# Shaping a nanobody against a DUF3024 domain-containing protein

Our target was a DUF3024 domain-containing protein from Betaproteobacteria: MAVARLPSLLKPANPLVSERELTRRRIARALGERKRYRYVKPAVTTTEEGWLITSPCCSRNVDPDGGVIDIARLSRHEGEWSLLARDASRSGWLIHATATRLEALLKILCEDEERVFWP

Our starting binder was this nanobody: QVQLVETGGGLVQAGGSLRLSCAASGNSYFFNRMGWFRQAPGKQRELVAAIDGKGSTTYADSVKGRFTISRDNTKGSVYLQMNSLKPEDTAVYYCAAFFSISDSVRKVYWGRGTQVTVSS

Let's begin with the site, numbering each chain sequentially rather than by antibody convention. The binder's third hypervariable loop, CDR3, lay along a target strand running from Leu94 to Ala99. Binder Ser104, Arg106 and Val108 made backbone-to-backbone hydrogen bonds with target Thr100, Thr98 and His96, respectively. The binder's framework added Arg45 and Trp110 against target Leu94, and salt bridges reached target Glu80, Asp87 and Glu114.

All structures, and all verdicts on whether binding rose, fell or held steady, were computed rather than measured.

## 1. Arg106 to Ser

We start in the binder's CDR3, where Arg106 to Ser ranked far better than the starting design. The backbone hydrogen bond to target Thr98 survived, while the salt bridge to target Glu80 passed from binder Arg106 to Arg33 in CDR1. Perhaps the small serine cleared the way for a better-placed arginine. This replacement was carried forward.

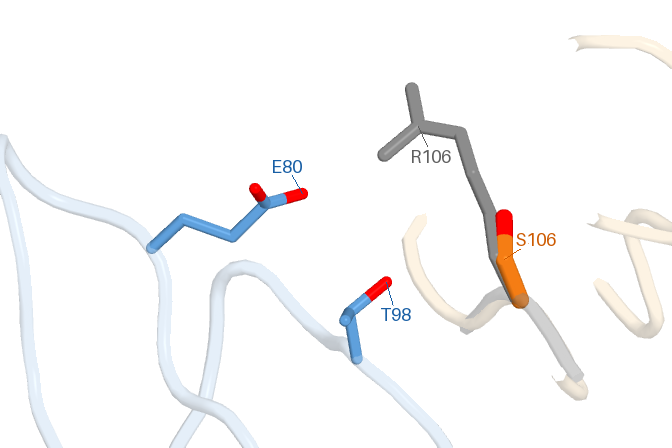
Binder Arg106 to Ser, with the old side chain gray, the new one orange, and target Glu80 and Thr98 blue. Throughout, dashed lines are the polar contacts of just the one model drawn; the description keeps to bonds found in a majority of the models.

## 2. Val105 to Phe

Next door, binder Val105 to Phe lowered predicted affinity sharply. Valine had only grazed the target, whereas the ring pressed against target Ala97, Ala99, Leu105 and Ile108. Binder Ser104 also settled against target Thr100, but binder Arg33 lost its bridge to target Glu80. The added bulk may have disturbed the surrounding fit, and valine stayed.

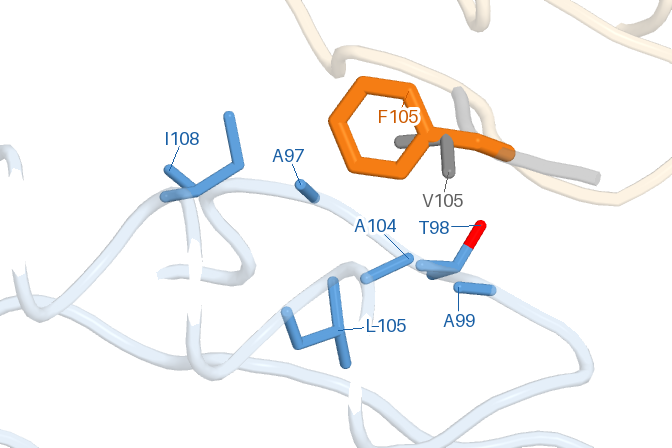
Binder Val105 to Phe, with target Ala97, Ala99, Leu105 and Ile108.

## 3. Ser104 to Phe

Binder Ser104 to Phe ranked far worse than the best design so far and was dropped. Serine had paired with the backbone of target Thr100, but the variant could not be placed reliably on the target. A large hydrophobic ring may fit poorly there, though we have no contacts to confirm it.

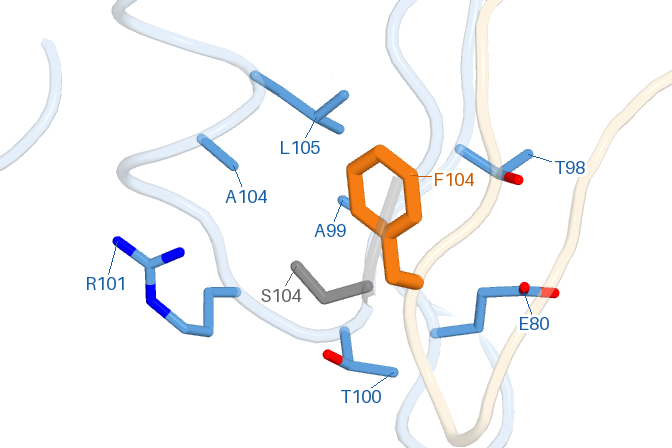
Binder Ser104 to Phe, laid onto the earlier design's pose near target Thr100 and Arg101.

## 4. Lys107 to Arg

With binder Lys107 to Arg, predicted affinity increased. Like lysine, arginine rested against target His96 and formed a salt bridge with target Glu114, but it also hydrogen-bonded to the His96 backbone. Its broad guanidinium group probably served both partners better than lysine's amine could. Arg107 was kept.

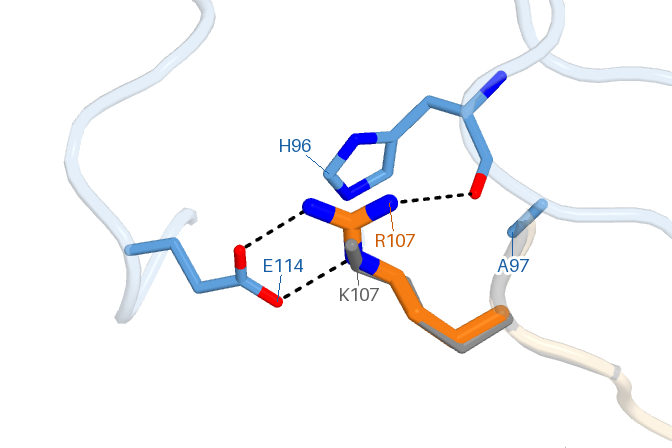
Binder Lys107 to Arg, beside target His96, Ala97 and Glu114.

## 5. Arg107 to Gly

At the same binder position, Arg107 to Gly made the modelled interaction much weaker. Its contacts with target His96 and Glu114 vanished, and the nanobody took a different pose, with glycine just brushing target Thr98 and Ala99. This suggested that the arginine side chain was an anchor, and it remained in the design.

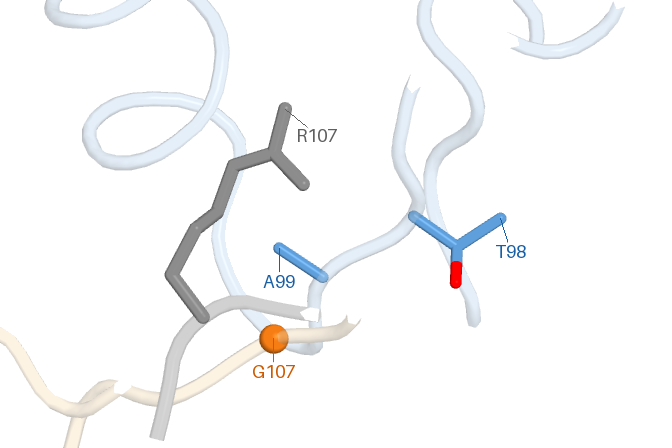
Binder Arg107 to Gly, with the old binder laid onto the new pose near target Thr98 and Ala99.

## 6. Ser104 to Ala

Binder Ser104 to Ala left predicted affinity about the same. Alanine preserved the backbone hydrogen bond to target Thr100, so serine's hydroxyl apparently contributed little. The best design so far kept serine.

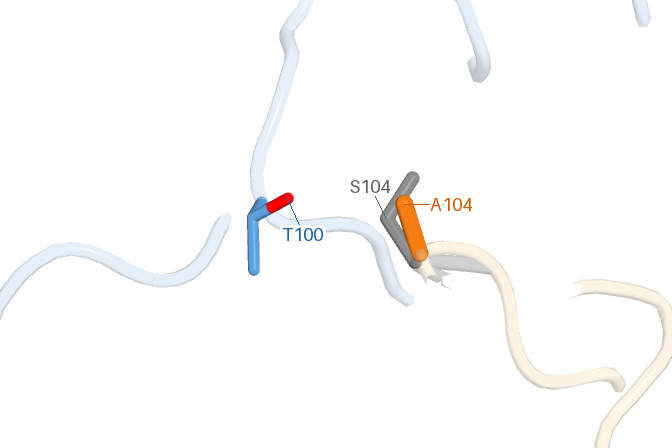
Binder Ser104 to Ala, next to target Thr100.

## 7. Arg33 to Lys, Ser106 to Thr and Val108 to Asp

Here the binder took Arg33 to Lys, Ser106 to Thr and Val108 to Asp together, and the modelled interface deteriorated greatly. Lysine did not maintain the bridge to target Glu80. The backbone bonds to target Thr98 and His96 held, but aspartate, while still against target Ile95, no longer packed against His96. The lost bridge or a charge beside hydrophobic isoleucine could have been costly; we cannot separate the effects. None was kept.

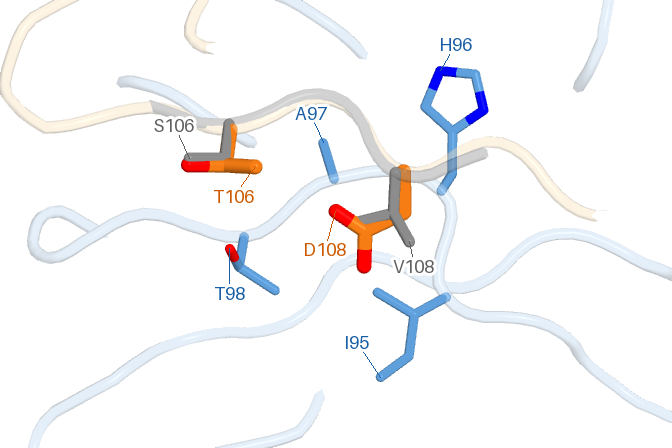
Binder Val108 to Asp and Ser106 to Thr, along target Ile95 through Thr98.

## 8. Val108 to Ser

Binder Val108 to Ser, made alone, ranked far worse. Serine retained the backbone bond to target His96 but gave up valine's packing against Ile95 and His96. The bridge from binder Arg33 to target Glu80 went too. Backbone pairing seemed insufficient here without a nonpolar side chain, and valine stayed.

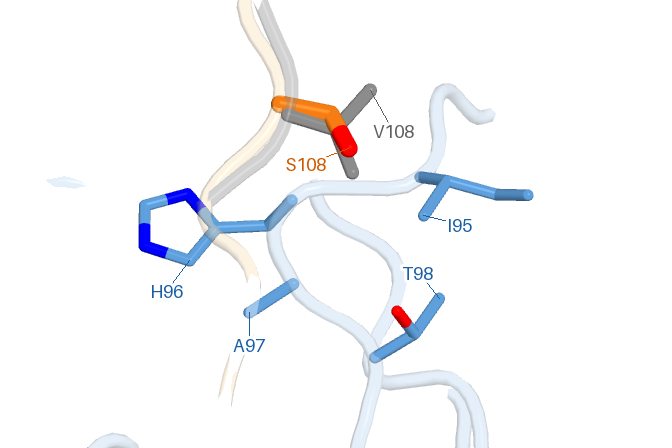
Binder Val108 to Ser, facing target Ile95 and His96.

## 9. Ser104 to Trp and Val105 to Tyr

Combining Ser104 to Trp with Val105 to Tyr in the binder gave much lower predicted affinity. Serine had bonded to target Thr100 and valine had leaned on target Ala99, but now no dependable pose emerged. Crowding would fit the earlier phenylalanine results, although neither replacement can be blamed individually. Both were discarded.

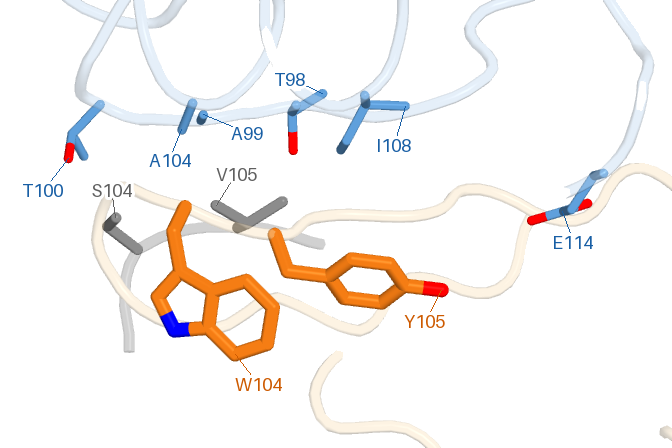
Binder Ser104 to Trp and Val105 to Tyr, laid onto the earlier design's pose near target Ala99 and Thr100.

## 10. Val108 to Pro

With binder Val108 to Pro, the modelled interaction became far weaker. Proline still touched target Ile95 but, having no amide hydrogen, lost the backbone bond to target His96. Binder Trp110 also let go of target Leu94 and the Ile95 backbone. New packing, from binder Phe37 and Phe98 onto target Ile95 and binder Arg107 onto target Ala97, apparently could not compensate. Valine was retained.

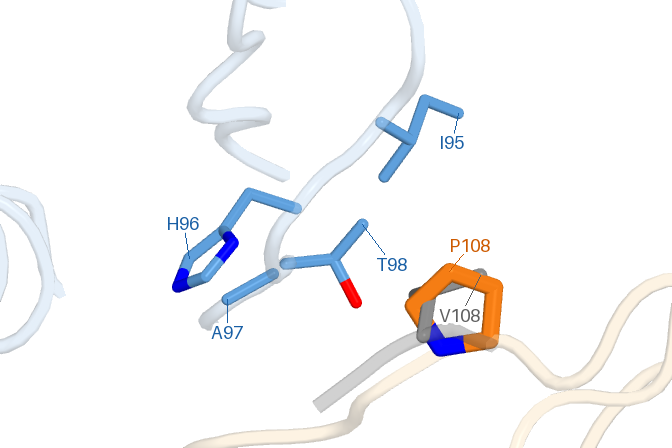
Binder Val108 to Pro, alongside target Ile95 through Thr98.

## 11. Ser104 to Gln

Binder Ser104 to Gln ranked about level with the best design so far. Glutamine kept the backbone bond to target Thr100 and reached far enough to lie against target Arg101. That extra contact brought no evident benefit, and the replacement was not adopted.

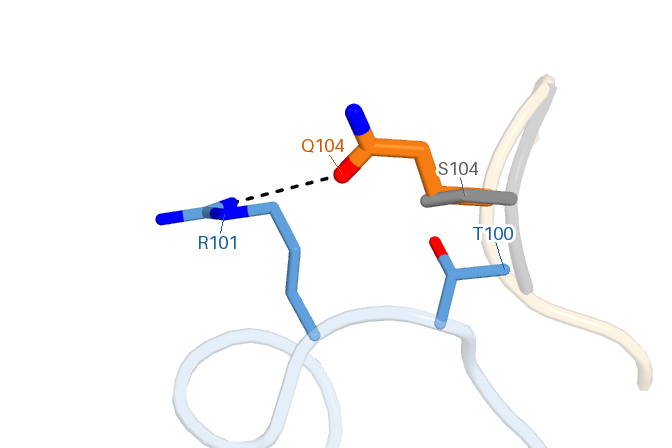
Binder Ser104 to Gln, with target Thr100 and Arg101.

## 12. Val108 to Gln

Predicted affinity decreased steeply with binder Val108 to Gln. Glutamine still met target Ile95 and bonded to the His96 backbone, but no longer packed against His96. The pose shifted, and binder Arg33 parted from target Glu80. A longer, polar side chain seemed a poor substitute for compact valine, which stayed.

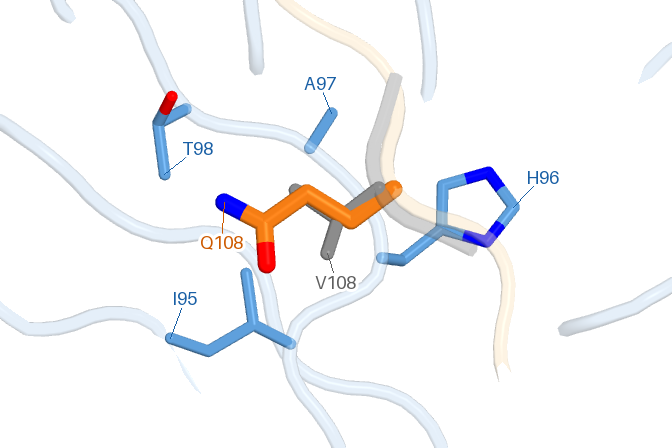
Binder Val108 to Gln, near target Ile95 and His96.

## 13. Ser102 to Thr and Ser104 to Thr

The binder next received Ser102 to Thr and Ser104 to Thr, and the modelled interface improved. Binder position 102 made no lasting target contact before or after. At 104, threonine kept the backbone bond to target Thr100 and added packing against it. The extra methyl group may explain the gain, but neither replacement was tested alone. Both were carried forward.

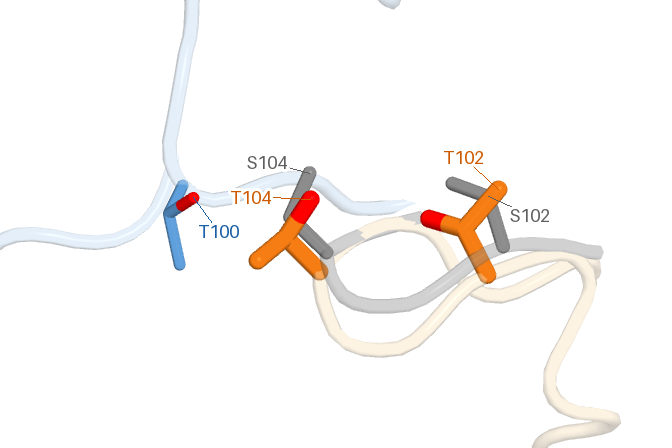
Binder Ser104 to Thr and Ser102 to Thr, with target Thr100.

## 14. Arg107 to Tyr

Binder Arg107 to Tyr ranked far worse. The ring lay against target Ala97 and Ile108, abandoning arginine's contacts with target His96 and Glu114. Binder Arg45 and Val105 also lost their packing against target Leu94 and Ala99, respectively. As with glycine, removing the positive charge and its polar contacts probably mattered. Arginine stayed.

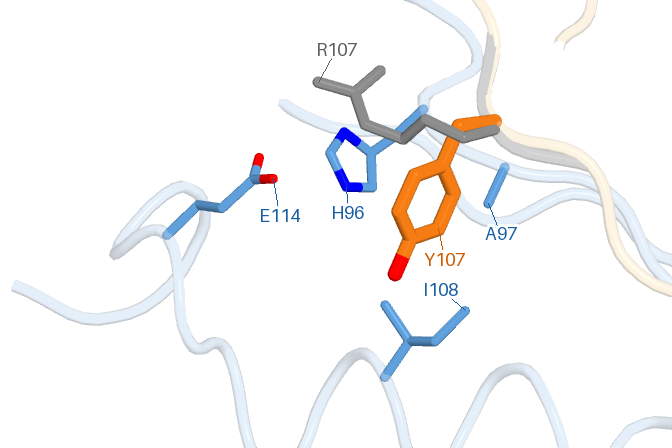
Binder Arg107 to Tyr, among target His96, Ala97, Ile108 and Glu114.

## 15. Asp103 to Pro

After binder Asp103 to Pro, predicted affinity was essentially unchanged. Neither residue engaged the target steadily, although binder Trp110 gained packing against target Ile95. Proline was presumably tolerated because this CDR3 position lay outside the paired stretch of backbone. It was not carried forward.

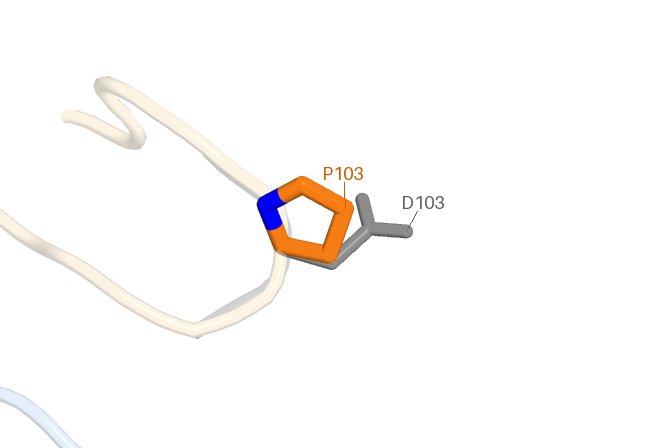
Binder Asp103 to Pro, with no target residue close enough to draw.

## 16. Val105 to Ile and Arg107 to Asn

Pairing binder Val105 to Ile with Arg107 to Asn made the modelled interaction much weaker. The original residues had contacted target Ala99, His96 and Glu114; the variant's placement was too uncertain to read contacts from. Losing arginine's charge and reach is a plausible cause, but the larger isoleucine may have contributed. Neither was kept.

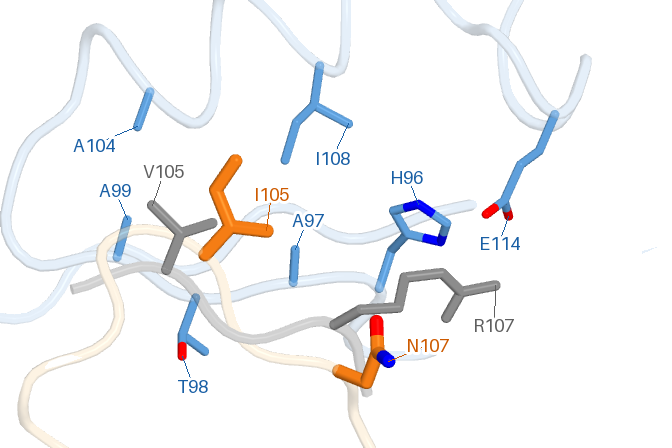
Binder Val105 to Ile and Arg107 to Asn, with target His96, Ala99 and Glu114.

## 17. Phe30 to Arg, Phe31 to Ile and Phe98 to Trp

With Phe30 to Arg and Phe31 to Ile in the binder's CDR1, plus Phe98 to Trp in CDR3, predicted affinity was higher. Neither CDR1 position held a steady target contact before or after. Tryptophan rested against target Thr98, which phenylalanine had only skimmed, while binder Val105 lost its packing against target Ala99. The larger ring may have filled a gap, though indirect CDR1 effects cannot be excluded. All three were kept.

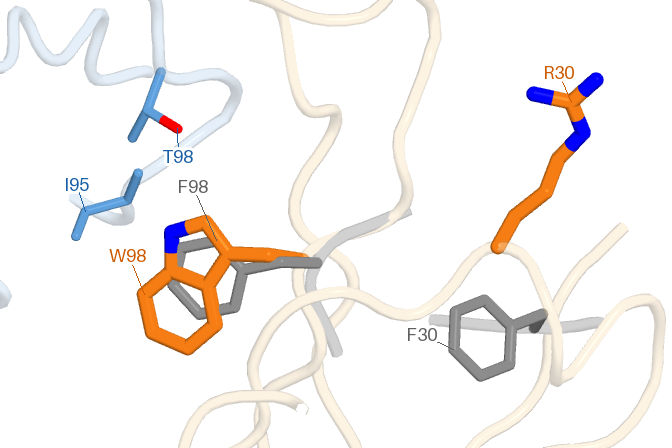
Binder Phe98 to Trp and Phe30 to Arg, with target Ile95 and Thr98.

## 18. Thr104 to His

Binder Thr104 to His ranked about the same as the best design so far. Histidine preserved the backbone bond to target Thr100 and exchanged threonine's packing for a further hydrogen bond to that residue. The trade appeared roughly even, and threonine stayed.

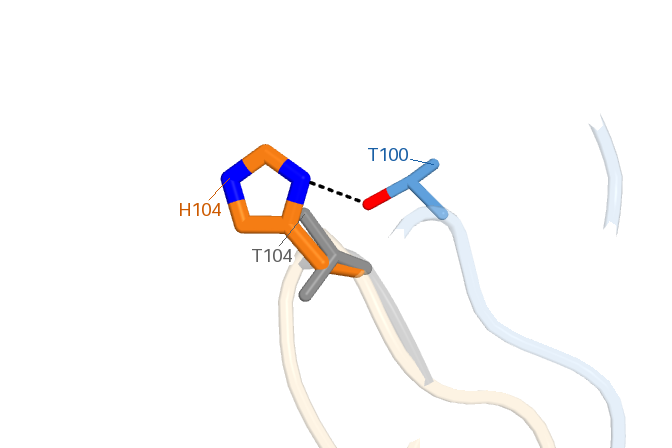
Binder Thr104 to His, beside target Thr100.

## What this target wants from a binder

The best design overall was variant 17, which ranked far better than the start: QVQLVETGGGLVQAGGSLRLSCAASGNSYRINRMGWFRQAPGKQRELVAAIDGKGSTTYADSVKGRFTISRDNTKGSVYLQMNSLKPEDTAVYYCAAWFSITDTVSRVYWGRGTQVTVSS

It carried Phe30 to Arg, Phe31 to Ile, Phe98 to Trp, Ser102 to Thr, Ser104 to Thr, Arg106 to Ser and Lys107 to Arg, and its interface was predicted with confidence.

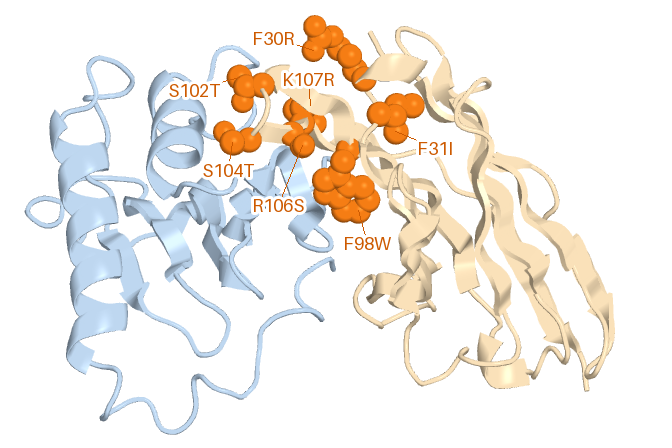
The whole final complex, with the target pale blue, the binder pale orange, and side chains that differ from the start as orange spheres.

So what should we take away? The predictions favor a CDR3 that pairs its backbone with target His96, Thr98 and Thr100, supported by the binder's framework Arg45 and Trp110 at target Leu94. Along that CDR3, they favor compact, nonpolar valine at 108 against target Ile95 and His96, arginine at 107 to reach target His96 and Glu114, and small serine at 106, which seems to leave target Glu80 to binder Arg33.

Binder Trp98 and Thr104 added packing, though each was favored only as part of a combination. Position 104 was fairly forgiving, also accepting serine, alanine, glutamine and histidine.

The predictions argue against large hydrophobic rings at binder positions 104 and 105, uncharged residues at 107, and polar residues or proline at 108. Above all, they favor preserving the backbone pairing and the salt bridges to target Glu80 and Glu114, since extra packing never made up for losing them.